Target, a site-specific DNA-methyltransferase (adenine-specific): MSKHDINQTNPVAPWLGGKRNLAKRICAIIDADPHLTYAEPFVGMGGIFLRRRKQAKAEFINDAQRDVYNLFRVLQEHYVAFLDLLRFQLTTQANFLRLLETDPSTLTDMQRAARFLYLQRTAFGGKISGRNFGLSADRPARFNLTTLEPDLEALHSRLSGVTITCMDYADFIRRIDRPSALFYLDPPYWGCEGDYGKALFDRSAFDQMARQLSGIRGRFIMSINDVPEIREIFGGFYLQEVETTYTVGRSNDARGARAELLISNFDRS

Starting design, a 71-residue minibinder: EEFDDDEFWRIFFRLARELRADYRAEFQAALRRARGDPDAEMSEDDKEDFIYLHYKFVEGLAYAEYRRRNA

Backbone model:
Amino acid sequence: MSKHDINQTNPVAPWLGGKRNLAKRICAIIDADPHLTYAEPFVGMGGIFLRRRKQAKAEFINDAQRDVYNLFRVLQEHYVAFLDLLRFQLTTQANFLRLLETDPSTLTDMQRAARFLYLQRTAFGGKISGRNFGLSADRPARFNLTTLEPDLEALHSRLSGVTITCMDYADFIRRIDRPSALFYLDPPYWGCEGDYGKALFDRSAFDQMARQLSGIRGRFIMSINDVPEIREIFGGFYLQEVETTYTVGRSNDARGARAELLISNFDRS
Amino acid sequence: EEFDDDEFWRIFFRLARELRADYRAEFQAALRRARGDPDAEMSEDDKEDFIYLHYKFVEGLAYAEYRRRNA
């Protein structure tokens, strides 16, 4: 095994690691790239980062969302205390329901991390028991500590030596950018909103992102929804359609199977 | 005005629960069209792709609603 090879780590929130068909292709592209620094400005729940089969010499993951940052930081720095919370205080569905109903501004960082992990695991992929709240005891439950704990331990181990930040993506890129860097970006999808001036991710935000990415010293790969506005904004880069079996939304488009676009500042041949 | 993460995630998780059934139905219809098979079912890899695309869809809607509330 080369010194950069590692075992694959499972994401602790399966639906956020869910782009498995896409992840295989994206990870293969990333793992084939000769980079020394790997950085994700929008790590989310780590769907690509954790599925990599290689470890870069320097690794940076970032998300501007505080609860995403908090979950990774708690797993990296406070793992034993976090497990103790899950083992001894949040042992029943009723415990989690009480936690979910509590004003999150009053919770400790550990409680916020547990709450966030539970919500992530139960909102998208689990069976729903009970009414309209979407909470579920999936079997084997998506929040069953017996089956989850090995994945949490592997994640804790994988985060060793990784720099985790909670900053604006543009600042993150500026601080890390160098010729040996590869950035993987999974920003929010483009939405059809009329208010471009005040959103985190409106038209002007994507225009600014494209301008910054055109000037970086390193290389980037981005995955994002395939819509005309994105093709216009990022048209100066290499665009590669990634056929998925599915599209979100309207069935009136004769070309409608595609959902994702890969964008890069380099030609992959 | 500072971005309110708690408000955003409240919107996000509400939309995720409210829209899951409708989005699943649309996704399954799209799968069947793409494969030319009206009885096609999601594989485990298809389920993972569904979950990711649903997340990204809800994320976009949650940002839009957050902006409308805080405009």

The binder laid two helices across the site. The first met the target's polar Q65 and R66 and a largely hydrophobic patch around F116, L119 and F124. The second reached the target loops at K19 to N21 and D186 to Y189. All structures and outcomes described here came from prediction, not measurement.

The first mutant, D49S with K56I, was predicted to be severely damaging. In the binder's second helix, D49 had hydrogen-bonded to target N21 and the R20 backbone, while K56 had formed a salt bridge with target D186 and a hydrogen bond to the P187 backbone. The mutant could not be placed reliably. Serine's shorter reach or isoleucine's lack of charge could have been responsible.

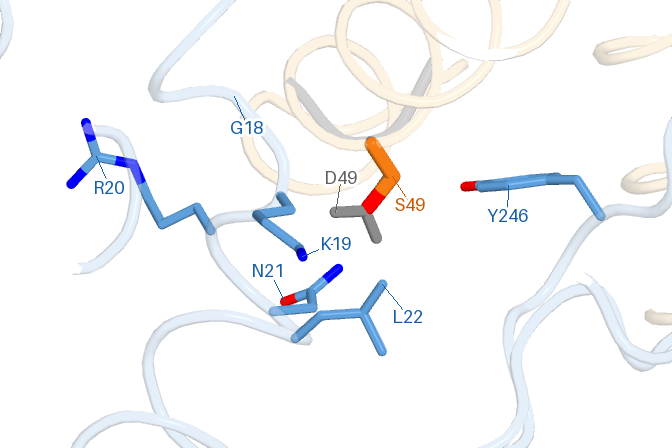
D49S, overlaid on the earlier pose near target R20, N21 and Y246, with the old side chain gray, the new one orange and target residues blue. Dashes in these pictures mark polar contacts in a single prediction; the text counts only contacts that most of the models share.

D5Q with Y55R scored far above the starting design and became the best design so far. In the first helix, Q5 gave up the aspartate's salt bridge to target R66 but kept the bond to its backbone and added one to the A64 backbone. In the second, R55 lay against target F124, as the tyrosine had, and also reached W15. Either substitution could have supplied the gain.

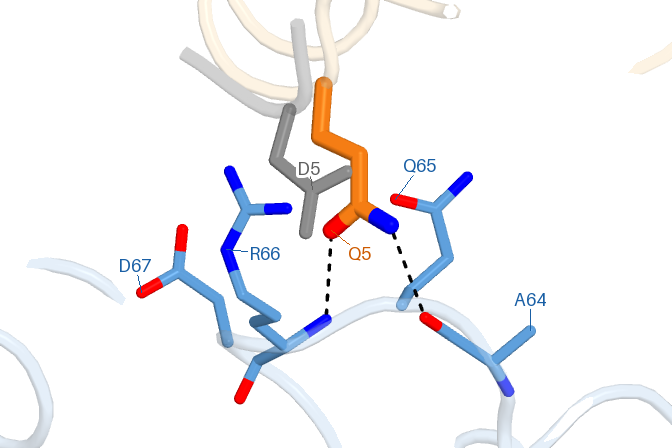
D5Q beside target A64, Q65, R66 and D67.

Adding D6W and D46E was computed to be strongly unfavorable. Tryptophan at binder position 6 escaped the like charge of target D67 and rested on P104, R115 and L119, but forfeited the salt bridge to R112. Binder E46 gained contact with target T245, while binder W9 lost its hydrogen bond to target Q65. The new packing apparently did not repay the polar losses.

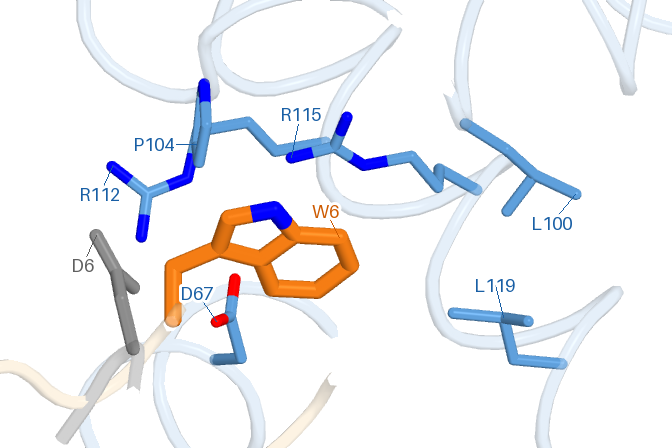
D6W among target D67, P104, R112, R115 and L119.

The mutant carrying D46M and R67D scored far below the best design so far and had no dependable binding mode. Binder D46 had lacked a steady partner, whereas R67, late in the second helix, had rested on target K198 and A199. Shortening that side chain and reversing its charge may have mattered, but the contacts did not explain so large a loss.

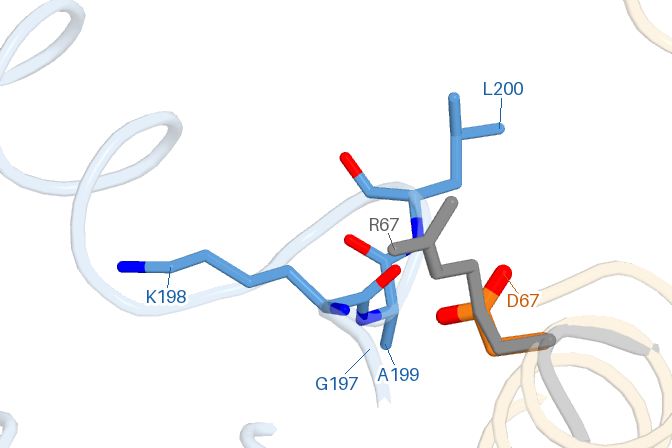
R67D, overlaid on the earlier pose near target K198 and A199.

Together, E26G and Y52F were predicted to be deleterious. Binder F52 still lay against target L22 but lacked the hydroxyl that had bonded to D186. Glycine at binder position 26 gave up contact with target V248 and may have loosened the first helix. The binder shifted, and new contacts with target L135, T245 and Y246 evidently did not compensate.

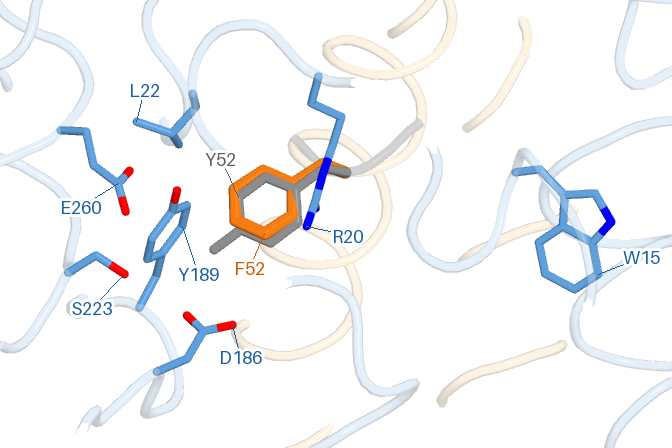
Y52F among target L22, D186, Y189 and E260.

F3L with F50L was predicted to be neutral and was not carried forward. Binder F3, in the opening loop, had touched target L200, and binder F50 had touched target I128. The smaller leucines only grazed the target, while binder D45 gained a salt bridge to target R20. Neither ring seemed essential.

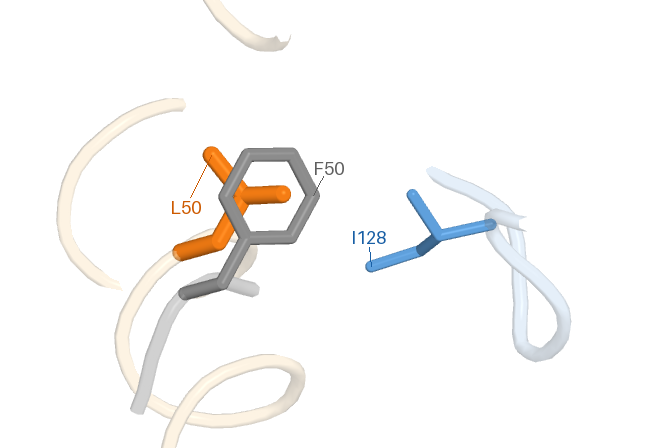
F50L beside target I128.

The pairing of F13H and A30S was computed to be highly unfavorable. Binder F13 had nestled among target F116, L119, Q120, A123 and F124, whereas binder A30 had merely brushed target T245. No convincing complex emerged. A polar imidazole in that hydrophobic patch was the likelier cause, although the substitutions were not separated.

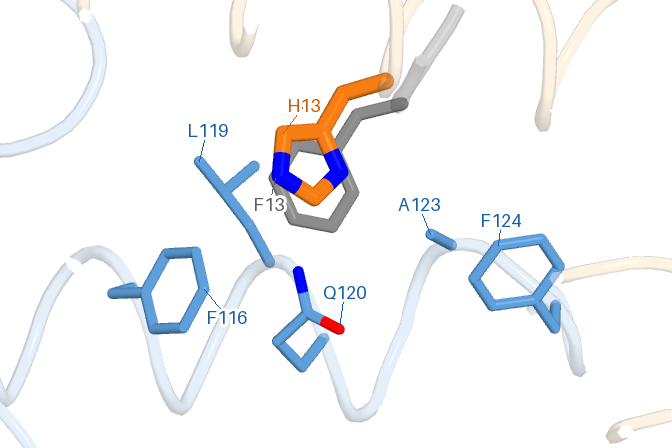
F13H among target F116, L119, Q120, A123 and F124.

W9K with F50Y scored far below the best design so far. Lysine at binder position 9 kept a hydrogen bond to target Q65 and contact with F116, and lay beside D67, but lost the indole's packing against Q65 and V68. Binder Y50 found no lasting partner, and binder Y63 lost its bond to target Q65. A thin, charged chain probably filled the tryptophan's space poorly, though Y50 may have contributed.

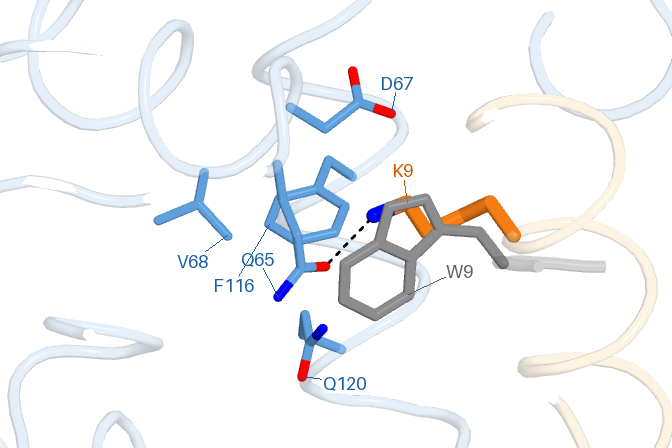
W9K among target Q65, D67, V68 and F116.

F13D combined with A64S was predicted to be severely deleterious, and the binder's placement became uncertain. Binder A64 had made no steady contact, so suspicion again fell on position 13. Burying a carboxylate against target F116 and L119 would strip it of water with little in return. Like the histidine mutant, this one suggested a need for a large nonpolar side chain.

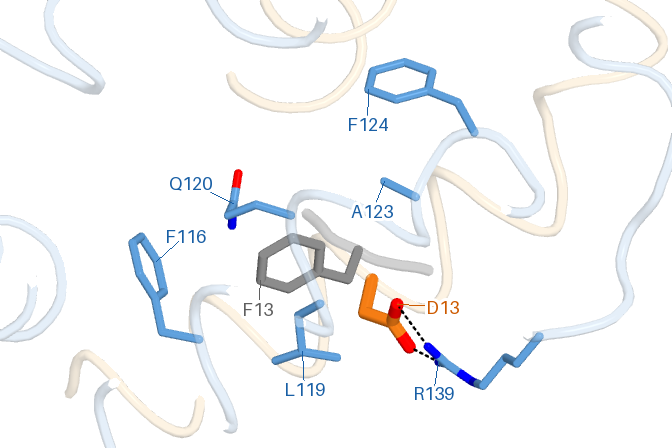
F13D among target F116, L119, A123, F124 and R139.

The mutant with F27Y and K56H was computed to be strongly unfavorable and gave no trustworthy complex. Binder F27 had leaned on target Y246, and binder K56 had paired with target D186 while lying along Y189. Histidine, shorter and mostly uncharged, would sustain that salt bridge poorly. This reading also fitted K56I, although neither mutant changed the lysine alone.

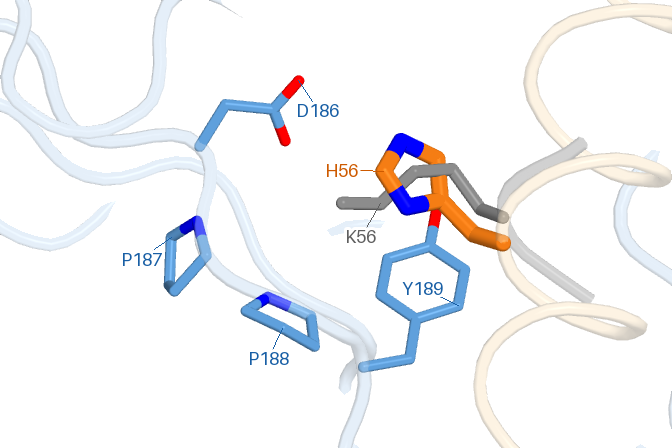
K56H, overlaid on the earlier pose near target D186, P187, P188 and Y189.

F8W with R68I was predicted to be highly damaging. Binder F8 had only skimmed target Q65, and R68, near the binder's C-terminus, had no consistent partner, yet the mutant could not be positioned with confidence. These sparse contacts left the result unexplained.

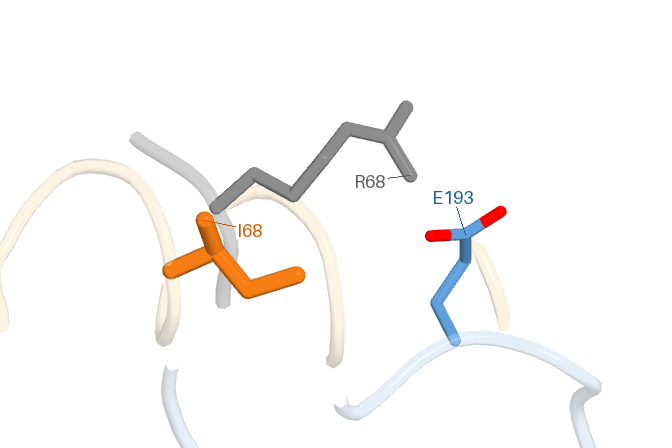
R68I, overlaid on the earlier pose near target E193.

K47E with F57T was predicted to be beneficial, and both second-helix substitutions were carried forward. Binder E47 touched target I128 more lightly than the lysine had, and T57 gave up the phenylalanine's glancing contacts with target Y189 and V248. Elsewhere, binder R17 gained contact with target A123, while binder F50 and V58 lost their packing. The contacts offered no clear reason for the improvement.

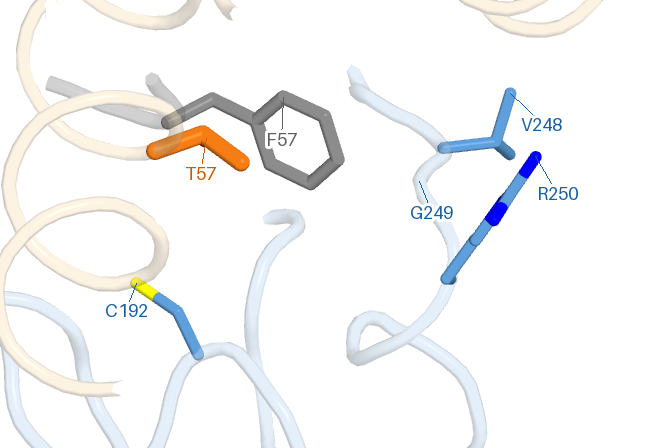
F57T near target C192, V248, G249 and R250.

Q5D with R55Y, which restored the starting residues at both positions, scored far below the new best design so far. Binder D5 regained the salt bridge to target R66 but lost the bond to the A64 backbone. Binder R55 had by now been hydrogen-bonding to target Q120 and the L16 backbone, whereas tyrosine offered only packing against W15 and F124. The glutamine and arginine pair was thus preferred in both backgrounds, plausibly for its hydrogen-bond donors.

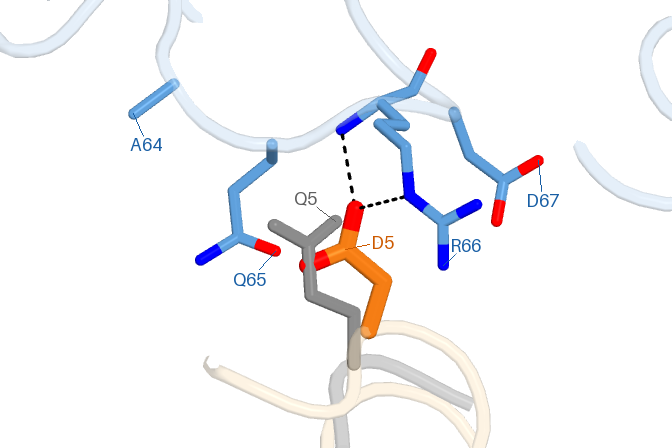
Q5D beside target A64, Q65, R66 and D67.

Q5E with R20Y was computed to be unfavorable. Glutamate at binder position 5 matched glutamine in length but, like aspartate, lacked the bond to the target's A64 backbone, consistent with a role for the amide as donor. Binder R20 had hydrogen-bonded to the backbone of target A123, and tyrosine exchanged that bond for packing along F124, G125 and G126. Either loss could have accounted for the decline.

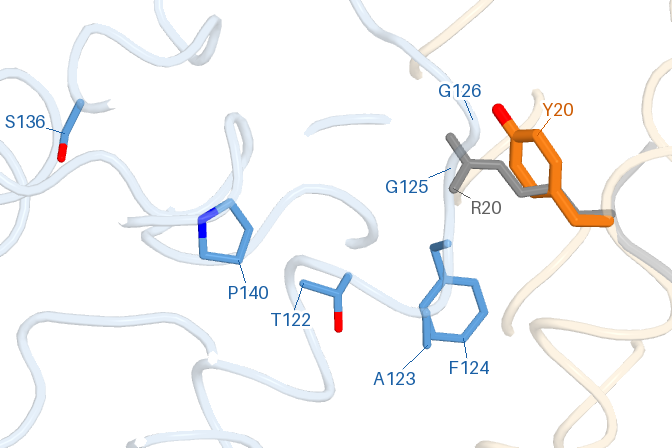
Binder R20Y near target A123, F124, G125 and G126.

L31M with G60V was predicted to be advantageous, and both were kept. Where glycine had made no steady contact, binder V60 settled against target Y189 and G191. Binder M31 lost the leucine's faint touch on target T245. Elsewhere, binder F13 regained target F124, and binder Y63 lost its bond to target Q65. Valine's added nonpolar surface was the more plausible source of the gain, though it was not tested alone.

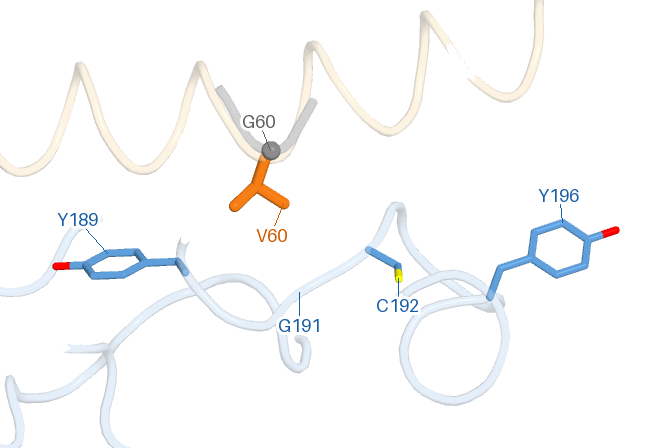
G60V among target Y189, G191, C192 and Y196.

The best design overall carried D5Q, L31M, K47E, Y55R, F57T and G60V. It scored far above the start, and its interface was predicted with confidence.

Final sequence: EEFDQDEFWRIFFRLARELRADYRAEFQAAMRRARGDPDAEMSEDDEEDFIYLHRKTVEVLAYAEYRRRNA

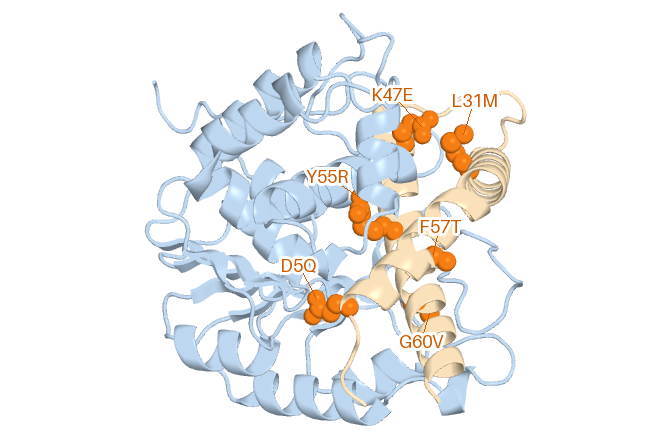
The final complex, with the target pale blue, the binder pale orange and side chains that differ from the start as orange spheres.

Because substitutions came in pairs, the preferences at single positions remained inferences. On the binder's first helix, the predictions favored large aromatic side chains at 9 and 13, against target V68, F116, L119 and F124. Around these, they favored glutamine at 5 for the target's A64 and R66 backbone, aspartate at 6 for target R112, and arginine at 20 for the target's A123 backbone.

On the second helix, they favored aspartate at 49 beside target N21, a tyrosine hydroxyl at 52 and lysine at 56 for target D186, arginine at 55 by target Q120 and F124, and a compact hydrophobic residue at 60 against target Y189. Binder positions 3 and 50 tolerated leucine. The predictions disfavored polar or charged replacements at 9 and 13, acids at 5, removal of the groups that bonded to target D186, and trading the polar bonds at 6, 20 or 55 for aromatic packing.